The target is the RNA polymerase sigma-70 ECF-like HTH domain-containing protein from Xanthomonadales.

Target sequence: MGDITVLLRAVHAGDKAAHDRLFARVYAEMKQVAAIQVARGQSAGLGETSLVHESYLRLVRGESWRAEDQAHFRSLVVRIMRQIAIDDARQAKADKRGGDFIRTTFSAADELSVDHDDQIDVLAVDSALNQLAALDTRLAELVELRFFVGMSIEEASVALGLSITTAKRDWRKARAFMLSKLKPETGA

Starting minibinder: SEAMRIRREAHRRFREQLERMVREGRMTLEEGVRLLAEFRIIQGFFLILYELLLMVGGDEEVALESLAQMNDQAMRLMIAEFEEARRRRGQ

All structures and binding outcomes here are computational predictions, and none comes from an assay.

The binder's Glu19, in its first helix, rests against the target's Phe106. Does changing Glu19 to Asp leave predicted binding better or worse than that of the parent sequence, the best design so far? Neither; it looks about equal, and the parent stays. Asp19 keeps Phe106, touches the target's Thr104 and hydrogen-bonds to its Thr105. Such exposed bonds may be worth little more than bonds to water.

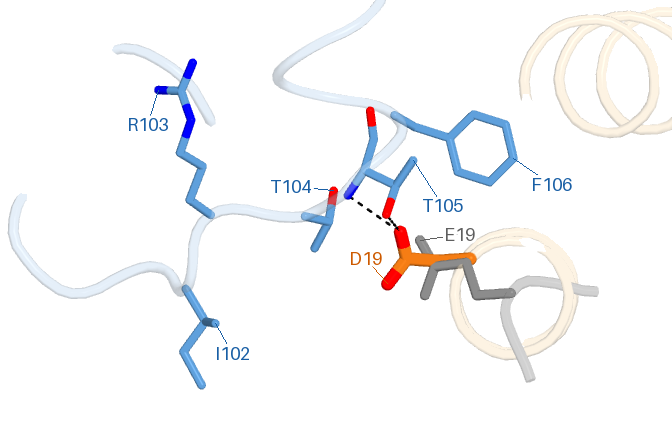
Glu19 to Asp near the target's Thr105 and Phe106, with the old side chain gray, the new one orange and target residues blue. Throughout, dashed lines are the polar contacts of just the one model drawn; the text goes by what most predictions agree on, which may be fewer bonds.

The binder's Phe46 touches the target's Phe23, Leu52 its Leu8 and Phe73, and Leu77 its Phe23 and Tyr27. How is predicted binding affected by Phe46 to Leu, Leu52 to Ala and Leu77 to Lys? It isn't, really, and none is kept. Leu46 meets the target's Met30, Ala52 retains its partners, and Lys77 holds only Tyr27. The remaining nonpolar contact may suffice.

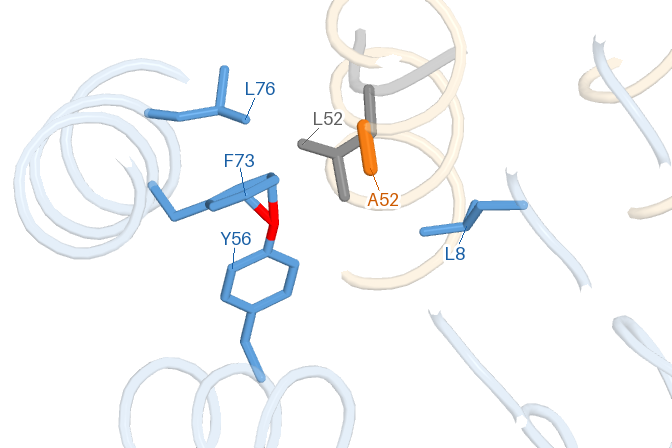
Leu52 to Ala beside the target's Leu8 and Phe73.

The binder's Leu36 grazes the target's Phe106, Arg40 touches its Ala44 and forms a salt bridge with its Asp88, and Ile41 lies on its Ala34 and Gln37. Do Leu36 to Tyr, Arg40 to His and Ile41 to Glu weaken or strengthen the modelled grip? They weaken it and are dropped. Tyr36 settles on Phe106, but His40 offers Asp88 only a hydrogen bond, and Glu41 puts a charge against Ala34 and Gln37. The lost ion pair or the partly buried acid could be responsible.

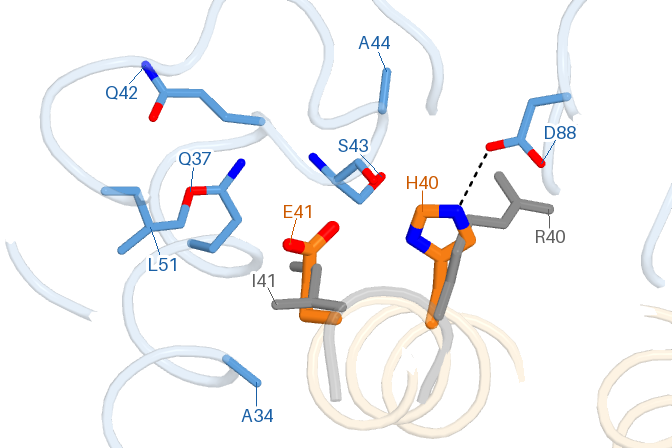
Ile41 to Glu and Arg40 to His, with the target's Ala34, Gln37 and Asp88.

The binder's Arg7 pairs with the target's Asp87 and Asp88, Glu19 touches its Phe106, and Glu81 packs against and hydrogen-bonds to its Tyr27. Is a variant with Arg7 to Lys, Glu19 to Arg and Glu81 to Tyr predicted to bind worse than the parent sequence? Yes, and it is set aside. Lys7 and Arg19 preserve their contacts, while Tyr81 only brushes the target's Tyr27 and Lys31. The missing hydrogen bond is a plausible cause, though no change is tested alone.

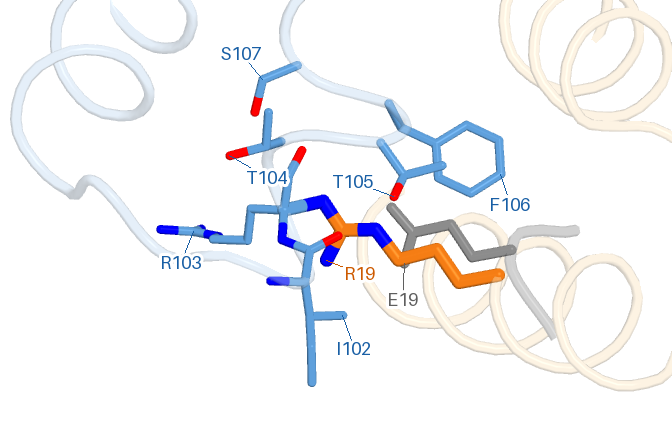
Glu19 to Arg beside target residues Ile102 through Ser107.

In the binder's second helix, Val33 touches the target's Phe106 and Ala109, Glu38 its Ala34, Ala35 and Val38, and Leu53 its Leu8 and Val11. For predicted binding, are Val33 to Asp, Glu38 to Tyr and Leu53 to Glu an improvement or a regression? A large regression, so the parent stands. No reliable bound arrangement emerges, leaving no contacts to read. Acids at 33 and 53 would face greasy surfaces, where shedding water is probably costly.

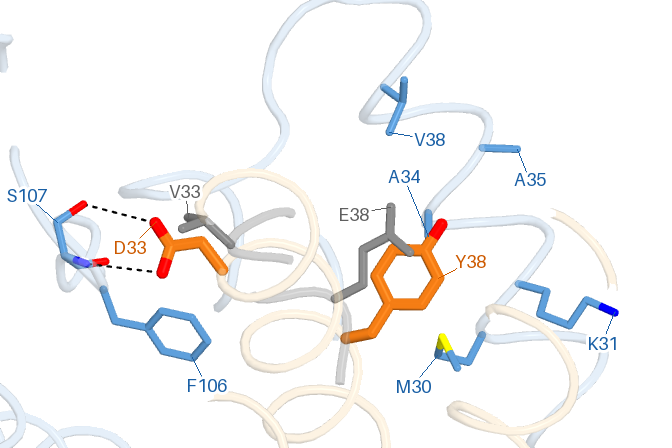
Glu38 to Tyr and Val33 to Asp, with the target's Ala34, Ala35, Val38 and Phe106.

The binder's Phe45 sits on the target's Met30, Val52 and Tyr56, Leu49 on its Leu22 and Val26, and Met70 on its His19, Leu22 and Phe23. Would a variant with Phe45 to Tyr, Leu49 to Ala and Met70 to Phe be expected to outcompete the parent? Plausibly not; they look evenly matched, and the parent remains. Tyr45 now meets the target's Met30, Val33 and Leu46, Ala49 makes no lasting contact, and Phe70 keeps methionine's partners. The larger rings may offset the trimmed leucine.

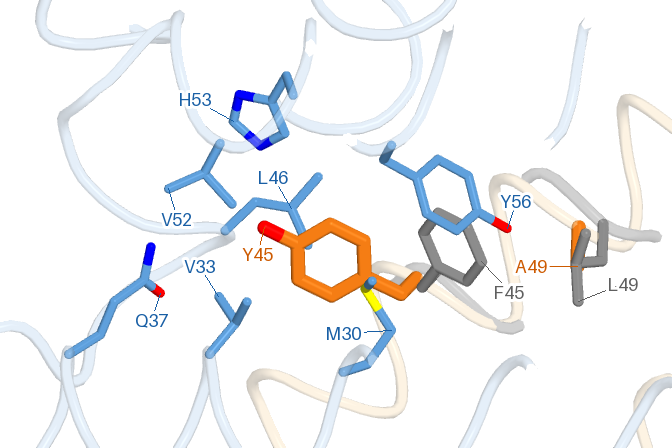
Phe45 to Tyr and Leu49 to Ala, with the target's Met30, Val33, Leu46, Val52 and Tyr56.

The binder's Glu51 lies against the target's Leu76 and Ile80 and forms a salt bridge with its Arg79. Does Glu51 to Asn leave predicted binding better or worse? About equal, and it is not adopted. Asn51 touches only Leu76, which suggests that this salt bridge contributes little.

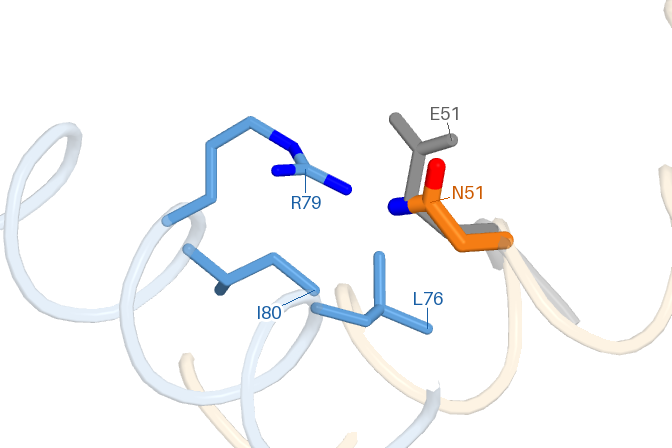
Glu51 to Asn near the target's Leu76, Arg79 and Ile80.

The binder's Glu38 covers the target's Ala34, Ala35 and Val38, Gly44 hardly reaches its Ile80 and Ile84, and Met55 touches its His72. How is predicted binding affected by Glu38 to Met, Gly44 to Pro and Met55 to Phe? Positively, and all three enter the parent sequence. Met38 covers the same nonpolar patch without a charge, Pro44 packs against the target's Met81 and Ile84, and Phe55 reaches its Phe73 as well as His72. Better hydrophobic matching probably helps, although proline can strain a helix and this round cannot divide the credit.

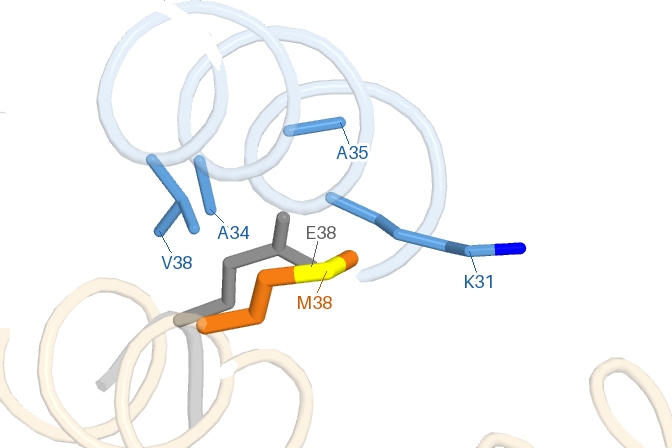
Glu38 to Met beside the target's Lys31, Ala34, Ala35 and Val38.

The binder's Arg34 leans on the target's Val38. Does Arg34 to Leu weaken or strengthen the modelled grip? It weakens it greatly and is discarded. The binder shifts position: Leu34 lands on the target's Ser55, Tyr56, Leu59 and Phe73, and the binder's Met4 and Arg7 lose the target's Ile84. An extra greasy side chain may invite a poorer docking arrangement that arginine discourages.

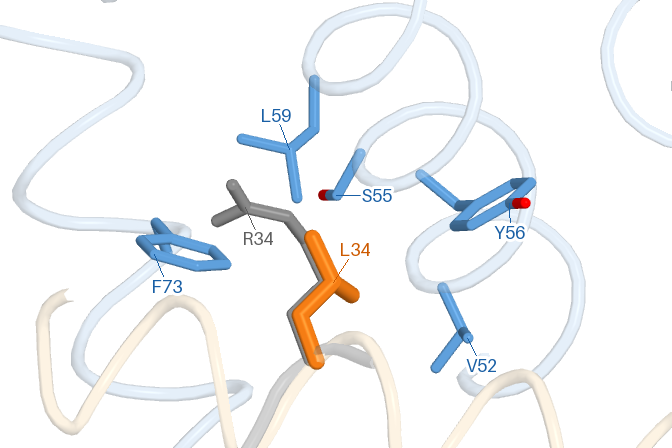
Arg34 to Leu, with the old binder laid onto the new pose, near the target's Ser55, Tyr56, Leu59 and Phe73.

The binder's Gln17 has no consistent target partner, Val33 touches the target's Phe106 and Ala109, and Pro44 its Met81 and Ile84. Is a variant with Gln17 to Thr, Val33 to Ala and Pro44 to Ile predicted to bind worse than the parent? No, it is equivalent, and the parent is retained. Thr17 also stays clear, Ala33 only skims its partners, and Ile44 takes over proline's contacts. Position 44 seems to need nonpolar bulk more than proline's particular ring.

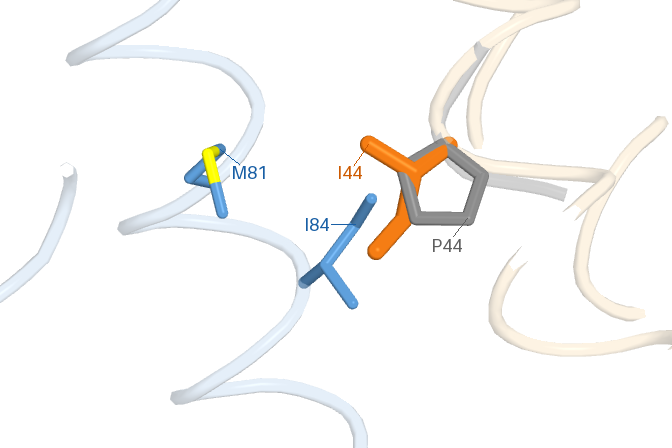
Pro44 to Ile against the target's Met81 and Ile84.

The binder's Phe55 rests on the target's His72 and Phe73. For predicted binding, is returning Phe55 to Met an improvement or a regression? Neither; it performs on par, so phenylalanine stays. Met55 makes no stable target contact. The ring thus looks dispensable, pointing to Met38, Pro44 or both as the source of the earlier gain.

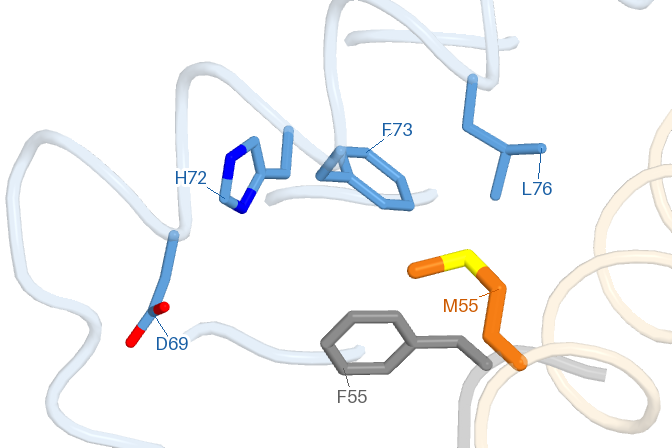
Phe55 to Met near the target's His72 and Phe73.

The binder's Leu52 touches the target's Leu8 and Phe73, Ala74 its Phe23 and Tyr27, and Met78 its Tyr27. Would a variant with Leu52 to Trp, Ala74 to Ser and Met78 to Phe be expected to outcompete the parent? Plausibly not; they look evenly matched, and nothing is carried forward. Trp52 extends to the target's Ile4, Val60, Glu63 and Trp65, Ser74 keeps alanine's partners, and Phe78 adds the target's Lys31. Contacts with the target's His12 are lost, perhaps cancelling any benefit.

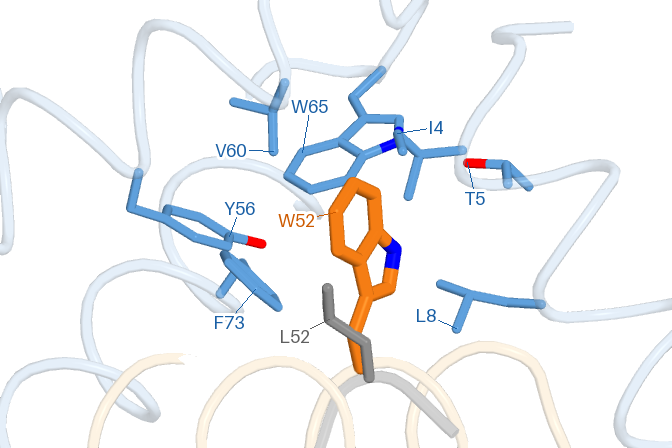
Leu52 to Trp among the target's Ile4, Leu8, Val60, Trp65 and Phe73.

The binder's Arg15 touches the target's Phe106 and pairs with its Asp95 and Asp110, Leu49 lies on its Leu22 and Val26, and Phe55 on its His72 and Phe73. Do Arg15 to Glu, Leu49 to Arg and Phe55 to Met leave predicted binding better or worse? Far worse, and the parent stands. The model finds no trustworthy complex. Since Met55 alone is tolerated, suspicion falls on Glu15, which would face acidic residues, and Arg49, which would bury a charge.

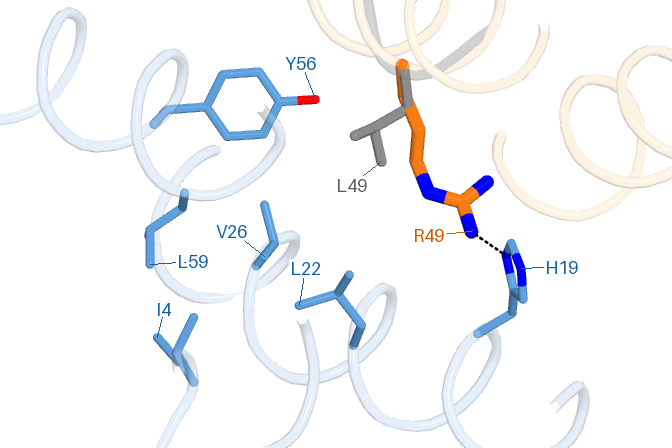
Leu49 to Arg near the target's Leu22 and Val26.

The binder's Met70, in its third helix, packs against the target's Phe23. How is predicted binding affected by Met70 to Arg? Very negatively, so methionine stays. Arg70 keeps Phe23 and gains a salt bridge with the target's Asp20, but the binder's Phe46 loses the target's Val26, and Leu53 loses its Leu8 and His12. Because phenylalanine is tolerated at 70 in an earlier round, the likely trouble is a charge disturbing the nonpolar packing.

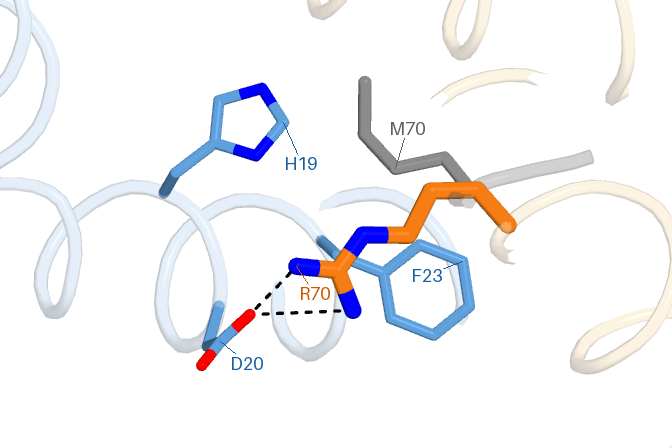
Met70 to Arg beside the target's His19, Asp20 and Phe23.

In the current parent, the binder's Glu19 touches the target's Ile102 and Phe106. Does Glu19 to Met weaken or strengthen the modelled grip? Neither; it is essentially unchanged, and glutamate remains. Met19 finds no regular partner. Together with the aspartate result, this suggests a position that contributes little.

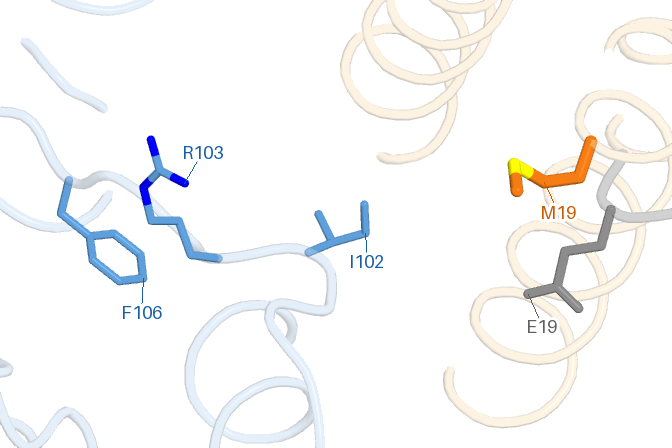
Glu19 to Met near the target's Ile102, Arg103 and Phe106.

The binder's Phe45 now sits among the target's Val26, Met30, Val52 and Ser55. Is the Phe45 to Met variant predicted to bind worse than the parent? No, it is better, and it becomes the parent sequence. Met45 keeps Val26, Met30 and Ser55 and reaches the target's Tyr56 and Leu59, while the binder's Pro44 picks up Val52. A flexible side chain probably fits this pocket more closely than a rigid ring.

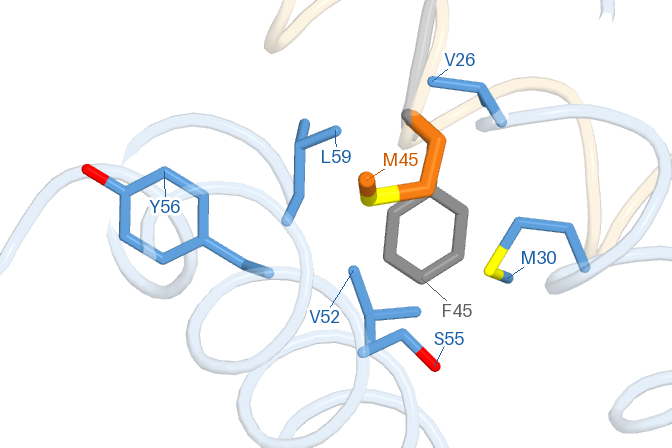
Phe45 to Met among the target's Val26, Met30, Val52, Ser55, Tyr56 and Leu59.

The best design carries Glu38 to Met, Gly44 to Pro, Phe45 to Met and Met55 to Phe. It is predicted to bind far better than the start, with a confidently modelled interface.

Final sequence: SEAMRIRREAHRRFREQLERMVREGRMTLEEGVRLLAMFRIIQPMFLILYELLLFVGGDEEVALESLAQMNDQAMRLMIAEFEEARRRRGQ

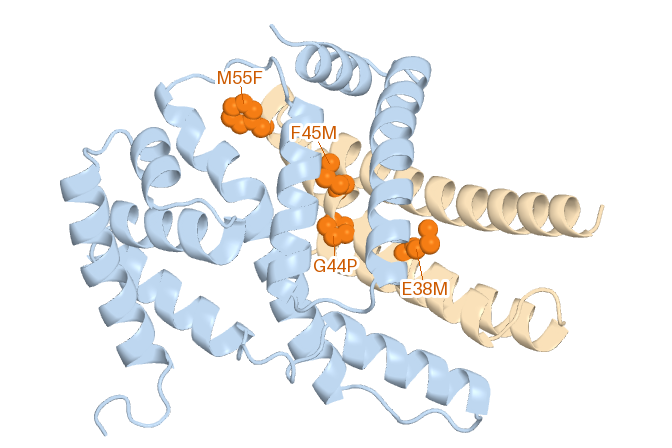
The whole final complex, with the target pale blue, the binder pale orange and side chains that differ from the start as orange spheres.

Against this target, the predictions favor a nonpolar face along the binder's second helix. They prefer flexible methionine at 45, in the pocket around the target's Met30 and Tyr56. They also appear to favor a nonpolar residue at 38, over the target's Ala34 and Val38, and modest bulk at 44, against its Met81 and Ile84. Binder positions 33, 41, 49 and 53 seem best left hydrophobic, though that evidence comes from combined changes, and 70 should stay nonpolar beside the target's Phe23.

Around this core, the predictions favor keeping the binder's Arg34, with more tentative support for Arg15 near the target's Phe106, Arg40 opposite its Asp88, and Glu81 beside its Tyr27. Binder positions 19, 51, 52 and 55 look more forgiving. The things to avoid are charges on the greasy face, even when they gain a salt bridge, and leucine at 34, where the modelled binder slips out of place.